Side chain changes in a nanobody against a DUF5329 protein

The surface covered by this nanobody, on a bacterial DUF5329 domain-containing protein, had three parts: a helical face rich in charged side chains, short stretches of strand, and mostly polar loops with an accessible methionine. All structures and outcomes here were computed, not measured, and each effect on binding was judged from how a structure prediction model rated the interface.

The target sequence was: MPHSRKLRSLLGALLLISMGAQAAVDEKAQREITQLLDFVEHSGCQFIRNGSEYPAAEARAHLQKKLDYLENKNMVSSAEDFIERAATKSSMSGQRYQVDCPAGKQDSSAWLNDELKRLRQPQ

The starting nanobody was: EVQLVESGGGLVQPGGSLTLSCAASGFTFSDYEFAWYRQAPGKKRELVAYISVRGSTTYMKSVKGRFTISRDNAKNSVYLQMNSLRAEDTAVYYCAAAEEGRDDDYWGQGTLVTVSS

The predicted pose of the binder on its target:
């Protein structure tokens, strides 16, 4: 069971373990955000931003720009943060982002939160 | 260096009109969205009008139908046409700009609009 018999390298591993806990949180958020971006890109929906409609690929690109900005400012640490800060409304106009799919129009934030719940369900 | 310079403010009687201009430089104008804000003495700064990179516009409720925001990418300029002015429109008007997808806004120095008899 344990290969802890290599105890001489454990001191370095202990330091890596504490940094590994930080990386695990970041890895989960990064994975989930990537899955949401992929979901946007392949949705077949139109995205409404500031009164204009955008195809899925442009919506993905816009969200990537916002993610890059927010990550540089340390303002996103979870998929929920990403949805709230990047995908909910325009910071300048105050207008809520919407998605228009065959099933109907709704807030982009509600649509992405629903997908996040789906992603977190056991298979 | 990013610069936004407002002009066109002044004193006008109720019911009158003014055109505000915002000359922008130091960035690729067509990549930016713009807004006009205003601040009356003792009041919080409020969004008056917004124009997206694609030219879509929005307005605060009290100015809709009276004010028109526009942009001229060839002249690197944003305009606010203000018609049917009321005393409540008295404020310092500010031009603001942001690159689409970012929150690092740039602001002008402001231009005073006074609506008074």
């Amino acid at each position: 069971m344990p290969h802890s018999r290599k105890l001489r390298s454990l001191l370095g591993a202990l330091l890596l373990i504490s940094m590994g806990a930080q990386a695990a949180v970041d890895e989960k958020a990064q994975r989930e955000i990537t899955q949401l971006l992929d979901f946007v890109e392949h949705s077949g929906c139109q995205f409404i931003r500031n009164g204009s409609e955008y195809p899925a690929a442009e919506a993905r690109a816009h969200l990537q720009k916002k993610l890059d900005y927010l990550e540089n400012k340390n303002m996103v640490s979870s998929a929920e943060d990403f949805i709230e800060r990047a995908a909910t409304k325009s910071s300048m106009s105050g207008q809520r982002y919407q998605v228009d799919c065959p099933a109907g129009k709704q807030d982009s934030s509600a649509w992405l939160n629903d997908e996040l719940k789906r992603l977190r369900q056991p298979q | 260096e990013v610069q936004l310079v407002e002009s066109g403010g002044g004193l006008v009687q109720p019911g009158g009109s003014l055109t505000l201009s915002c000359a922008a430089s130091g960035f690729t104008f067509s990549d930016y969205e713009f807004a006009w804000y205003r601040q009356a003495p003792g009041k919080k700064r409020e969004l008056v009008a917004y124009i997206s990179v694609r030219g879509s516009t929005t307005y605060m409720k009290s100015v809709k139908g009276r004010f028109t925001i526009s942009r001229d990418n060839a002249k690197n300029s944003v305009y606010l046409q203000m018609n049917s002015l009321r005393a409540e429109d008295t404020a310092v008007y500010y031009c603001a700009a942001a690159e689409e997808g970012r929150d690092d806004d740039y602001w002008g120095q402001g231009t005073l609009v006074t609506v008074s008899s």

Residues are numbered sequentially along each chain, not by an antibody scheme. In the starting model, binder Glu33 and Ala35 of CDR1, Tyr37 and Leu47 of the framework, and Tyr50 of CDR2 gathered around target Met92 and Ser93. CDR2 also met the target's strands, while CDR3 reached target Arg49, Tyr69 and Ser91. Each candidate was made from the best design so far, called the reference, and compared with it.

The Y50I candidate ranked lower than the starting design. Binder Tyr50 had hydrogen-bonded to target Asn50 and rested against Asn50, Met92 and Ser93. With isoleucine, the nanobody could not be placed reliably. Isoleucine is hydrophobic but has neither ring nor hydroxyl, which suggests that hydrophobicity alone was not enough here.

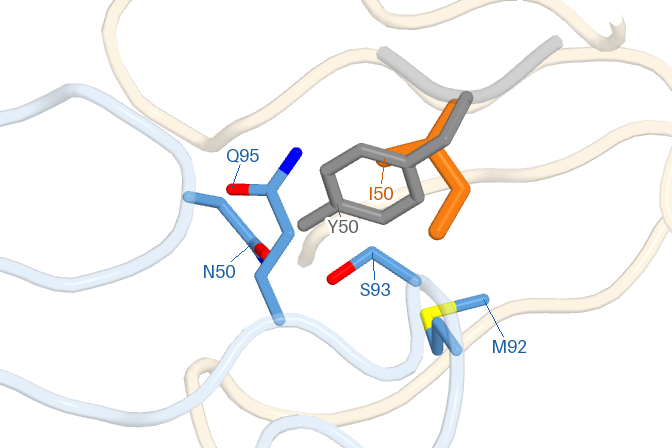
Y50I beside target Asn50, Met92 and Ser93, with the old side chain in gray, the new one in orange and target residues in blue. Throughout, dashed lines are the polar contacts of just the one model drawn; the text counts only contacts that most of the models share.

The paired change T58K/D103E ranked higher and became the reference. In CDR2, binder Thr58 had only grazed target Gln95, whereas the longer lysine lay against it and hydrogen-bonded to the backbone of target Ser93. In CDR3, Glu103 kept the aspartate's contact with target Tyr69 but exchanged a hydrogen bond to target Ser91 for packing. The lysine's contacts offer a plausible explanation, though the two changes came together and neither can be credited alone.

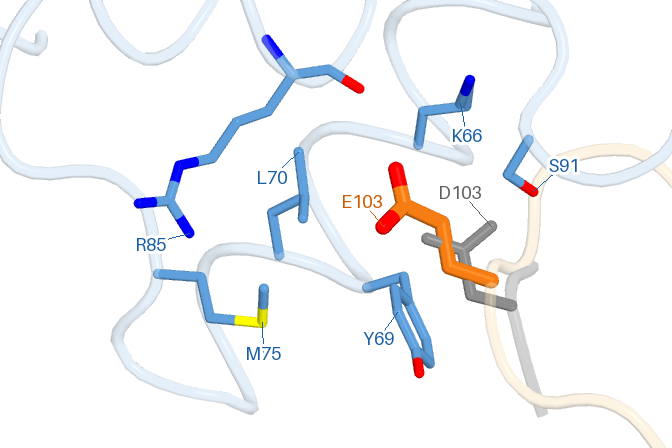
D103E among target Lys66, Tyr69, Met75, Arg85 and Ser91.

With K58L, the design ranked lower. Leucine packed against target Asn50 and Gln95, but its side chain could not hydrogen-bond to the Ser93 backbone. Binder Ser56 also lost its bond to the backbone of target Asn50, while binder Tyr37 gained one to that of target Met92. The new contacts apparently did not make up for the polar ones lost.

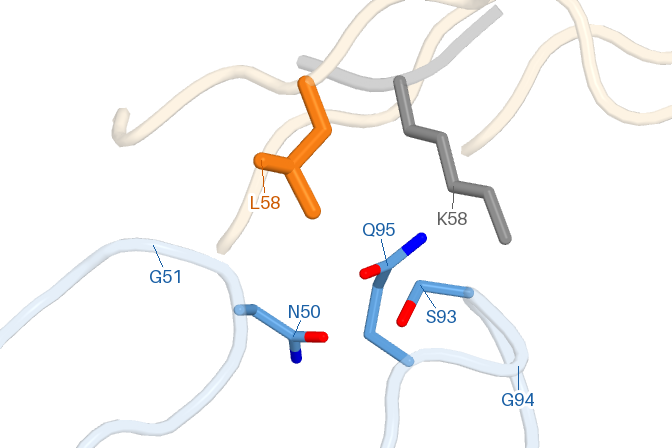
K58L next to target Asn50, Ser93 and Gln95.

E100V ranked far lower than the reference. Binder Glu100, in CDR3, had formed a salt bridge with target Arg49, and the valine candidate gave no dependable model of the complex. A short, uncharged side chain cannot pair with arginine in that way, so the salt bridge may have been an important anchor for the loop.

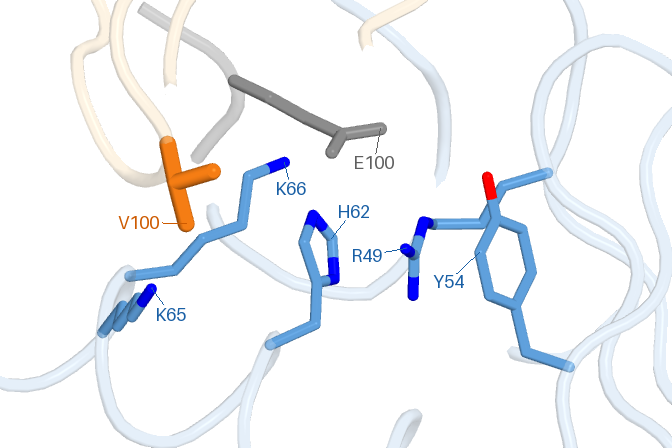
E100V with target Arg49, His62, Lys65 and Lys66.

The candidate carrying D104L ranked lower. Binder Asp104 had packed against target Tyr69 and hydrogen-bonded to it through both side chain and backbone. Leucine contacted target Met92 instead, and the neighbouring binder Glu103 stopped packing against target Ser91. A hydrophobic contact with the methionine seemed a poor exchange for a polar hold on the helix.

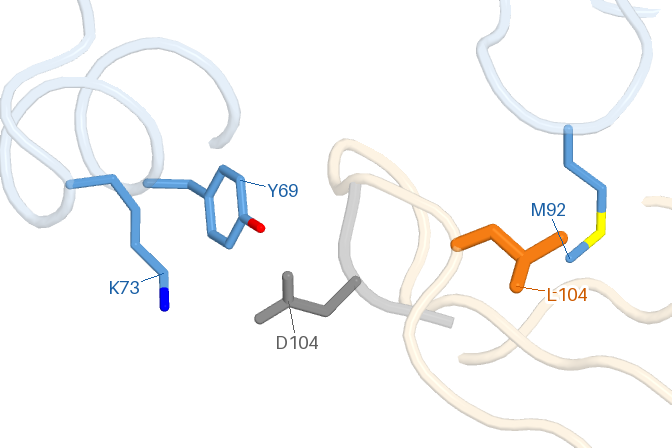
D104L near target Tyr69, Lys73 and Met92.

E99K, another CDR3 change, ranked lower as well. Binder Glu99 had made a salt bridge with target Lys65, while the lysine found no lasting partner. Elsewhere, binder Tyr37 and Ala98 gained contacts with target Met92, and binder Glu103 switched from packing against target Ser91 to hydrogen bonding with it. Replacing an attractive charge pair with two like charges probably outweighed these adjustments.

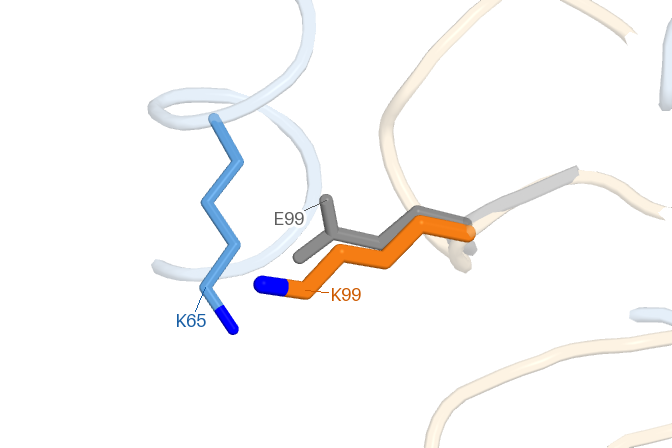
E99K alongside target Lys65.

Back in CDR2, K58R ranked lower. Arginine kept the positive charge, lay against target Gln95 and hydrogen-bonded to it, but did not bond to the backbone of target Ser93. Binder Ser56 and Asp104 lost backbone-mediated bonds with target Asn50 and Tyr69, respectively, although binder Tyr37 gained one with target Met92. Taken with K58L, this suggested that lysine's particular fit mattered more than charge or packing alone.

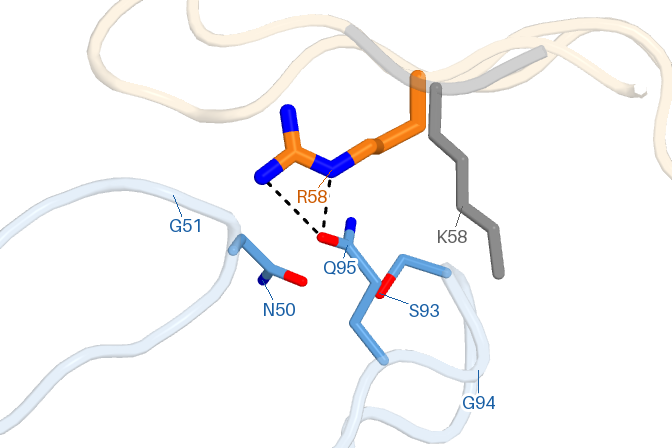
K58R beside target Asn50, Ser93 and Gln95.

The R54G candidate ranked far lower. Binder Arg54, in CDR2, had hydrogen-bonded to the backbone of target Glu53, leaned on target Tyr54 and formed a salt bridge with target Glu58. Glycine has no side chain to do any of this, and it also makes a loop more flexible. The nanobody's position on the target became uncertain.

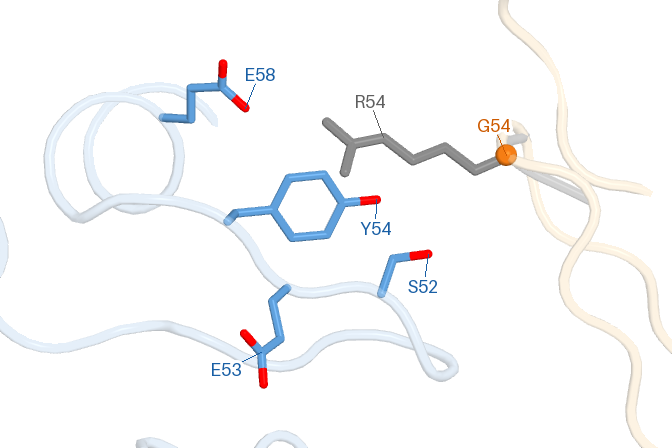
R54G with target Ser52, Glu53, Tyr54 and Glu58.

At the same position, R54Y also ranked far lower, again without a trustworthy placement. Tyrosine is large and can both pack and donate a hydrogen bond, but its rigid ring brings no positive charge to target Glu58. Bulk alone did not appear to substitute for arginine.

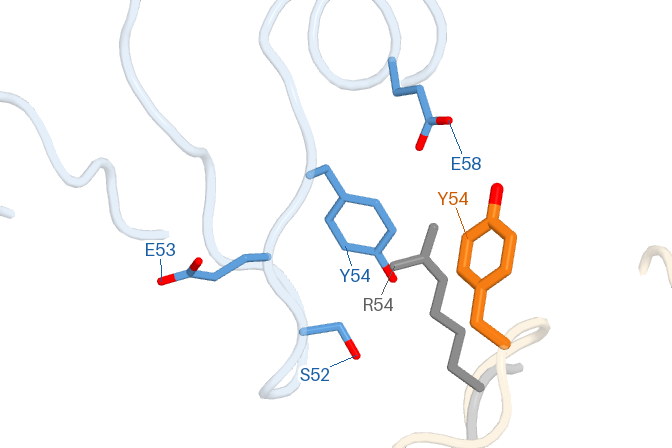
R54Y near target Ser52, Glu53, Tyr54 and Glu58.

K58T/D104W produced a candidate that ranked far lower. It removed both the binder lysine that had bonded to target Ser93 and the aspartate that had held target Tyr69, and the resulting model was too uncertain to show new contacts. Losing both polar interactions, or having to accommodate a large tryptophan, could account for the drop, but the two changes were not separated.

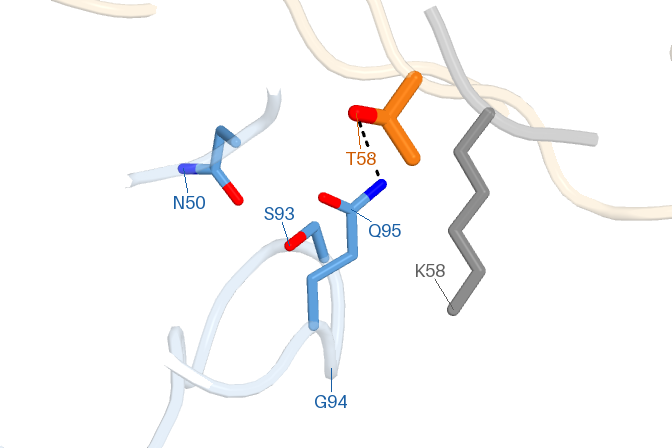
K58T beside target Asn50, Ser93, Gly94 and Gln95.

In CDR1, E33A ranked far lower. Binder Glu33 had lain against target Met92, and with alanine no convincing arrangement of the complex emerged. Although glutamate is charged at its tip, its methylene groups can pack against a hydrophobic neighbour. Alanine may simply have been too short to supply that surface.

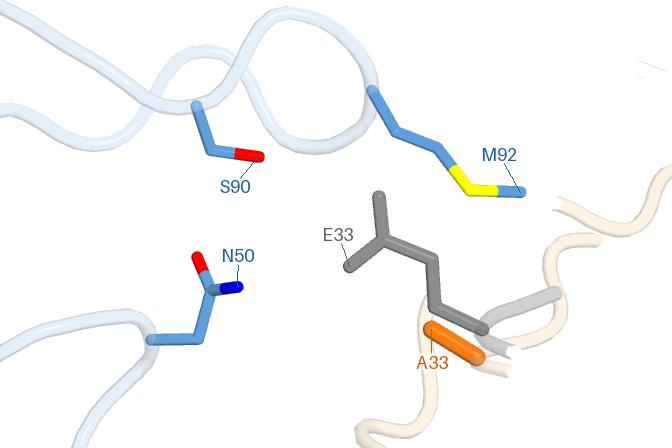
E33A with target Asn50, Ser90 and Met92.

The Y50Q change ranked far lower and left the binding mode unresolved. Glutamine can form hydrogen bonds, but lacks the broad aromatic face that binder Tyr50 had presented to target Asn50, Met92 and Ser93. Since neither a hydrophobic nor a polar replacement matched it, tyrosine probably suited this site by combining both properties.

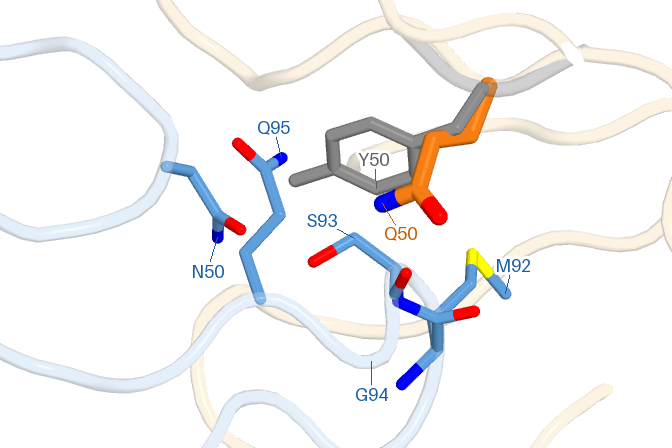
Y50Q, laid onto the earlier design's pose, with target Asn50, Met92, Ser93 and Gln95.

D105Y ranked higher, and joined T58K/D103E in a new reference. Binder Asp105, in CDR3, had made only glancing contact with target Met92. Tyrosine packed against that methionine and hydrogen-bonded to the backbones of target Ser91 and Met92, as well as to the Ser91 side chain. Binder Ser56 lost its bond to the backbone of target Asn50. The longer side chain seemed to more than repay that loss by engaging both the hydrophobic and the polar parts of the target loop.

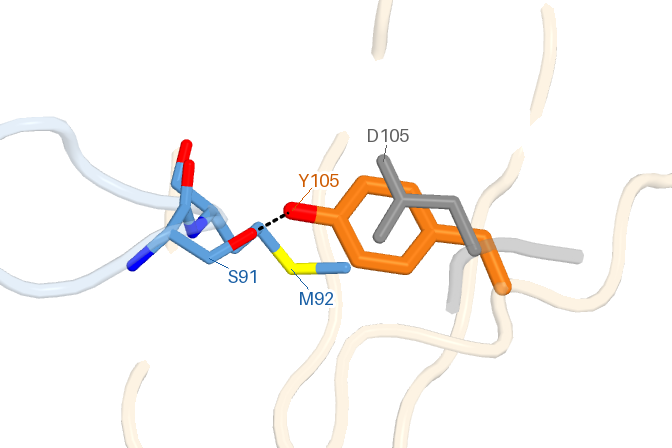
D105Y next to target Ser91 and Met92.

With R102L, the design ranked higher again and became the reference. Both the old arginine and the new leucine rested on target Tyr69. Nearby, binder Glu100 gained a hydrogen bond from its backbone to target Lys65 and stopped packing against target His62. Leucine may have preserved the useful contact with the ring while removing a positive charge from the vicinity of target Lys65 and Lys66.

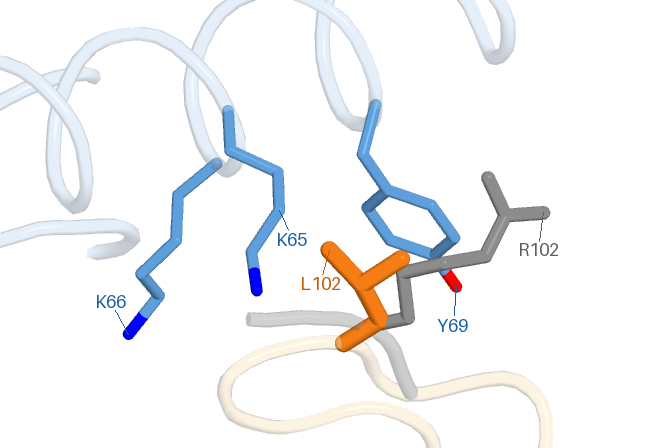
R102L with target Lys65, Lys66 and Tyr69.

The E33T candidate ranked far lower than this reference. Where binder Glu33 had packed against target Met92, threonine scarcely reached it. Both alanine and threonine are shorter than glutamate, consistent with a need for reach at this position. Both also remove its charge, however, so the lost packing may not explain the whole drop.

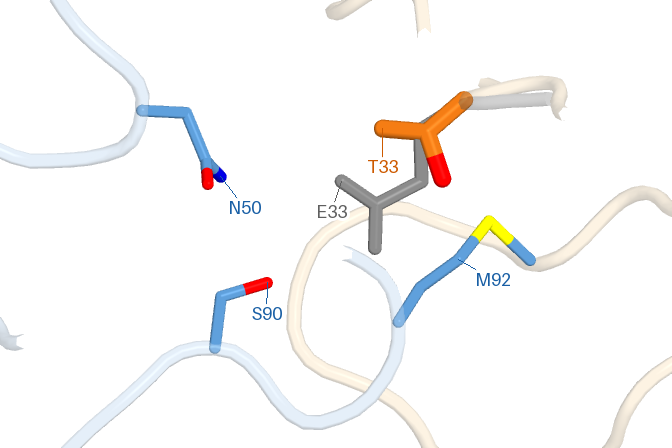
E33T near target Asn50, Ser90 and Met92.

Y105D, which restored the starting residue, ranked lower. The tyrosine's hydrogen bonds to target Ser91 and Met92 disappeared, and aspartate merely brushed the methionine. Binder Glu99 gained packing and a salt bridge with target Lys65, apparently too little to compensate. Tyrosine was thus preferred whether the binder had arginine or leucine at position 102.

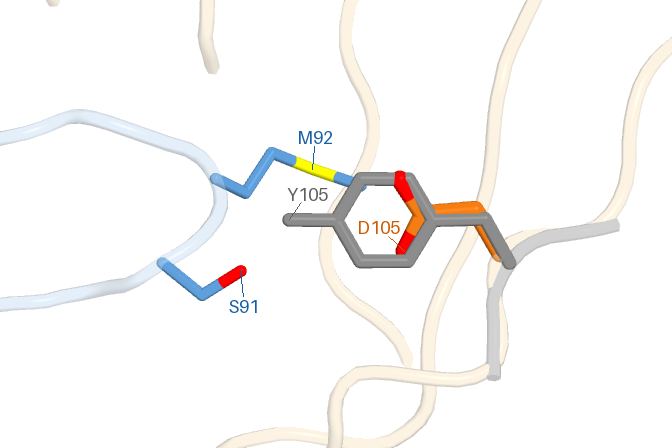
Y105D beside target Ser91 and Met92.

The candidate with R54S ranked lower. Serine hydrogen-bonded to target Ser52 in place of the arginine's contacts with target Glu53, Tyr54 and Glu58, and binder Glu99 gained a salt bridge with target Lys65. The small polar side chain may have kept a partial hold on the strand. Its drop was milder than those of glycine and tyrosine, but it was made in a different reference, which could also have cushioned the loss.

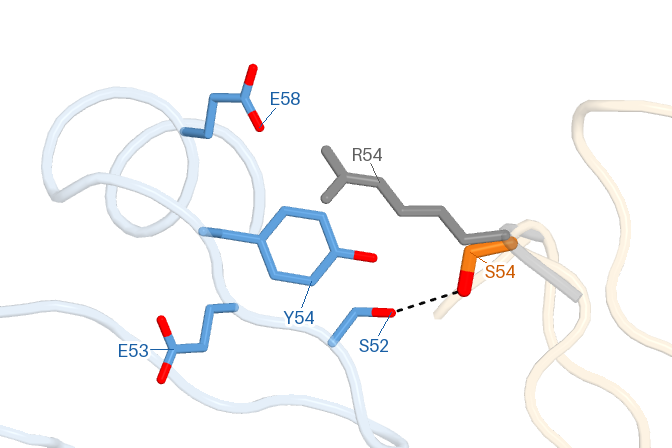
R54S among target Ser52, Glu53, Tyr54 and Glu58.

The top-ranked design of the series carried T58K/R102L/D103E/D105Y. It ranked far higher than the starting nanobody, and its interface was predicted with confidence.

Its sequence was: EVQLVESGGGLVQPGGSLTLSCAASGFTFSDYEFAWYRQAPGKKRELVAYISVRGSTKYMKSVKGRFTISRDNAKNSVYLQMNSLRAEDTAVYYCAAAEEGLEDYYWGQGTLVTVSS

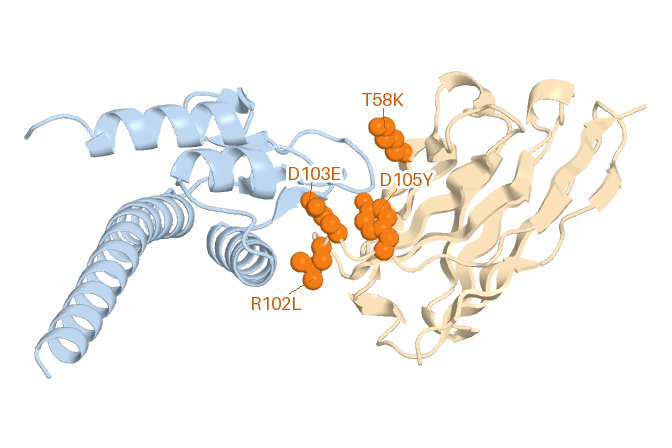
The whole final complex, with the target in pale blue, the binder in pale orange and the side chains that differ from the start (T58K/R102L/D103E/D105Y) as orange spheres.

Against this target, the predictions favored a binder that surrounded target Met92 while hydrogen-bonding to the loop that carried it. On the binder, that meant tyrosines at positions 50 and 105, glutamate at 33, and lysine at 58 to reach the backbone of target Ser93. Binder Ala35 and Leu47 added packing, and Ser56 bonded to target Asn50 and Ser52, though these positions were not varied. Around this centre, the models favored complementary charges, with binder Arg54 facing target Glu58 and binder Glu100 facing target Arg49.

At target Tyr69 and its neighbouring lysines, the preferred CDR3 combined a hydrophobic Leu102 with acidic side chains. Binder Glu103 packed against the tyrosine, and binder Asp104 hydrogen-bonded to it and paired with target Lys73. The predictions argued against positive charge at binder positions 99 and 102, shorter side chains at 33, loss of the tyrosine at 50 or 105, and loss of the arginine at 54. They also disfavored hydrophobic replacements for the polar contacts at 58, 100 and 104, and at position 58 even arginine was not expected to bind as well as lysine.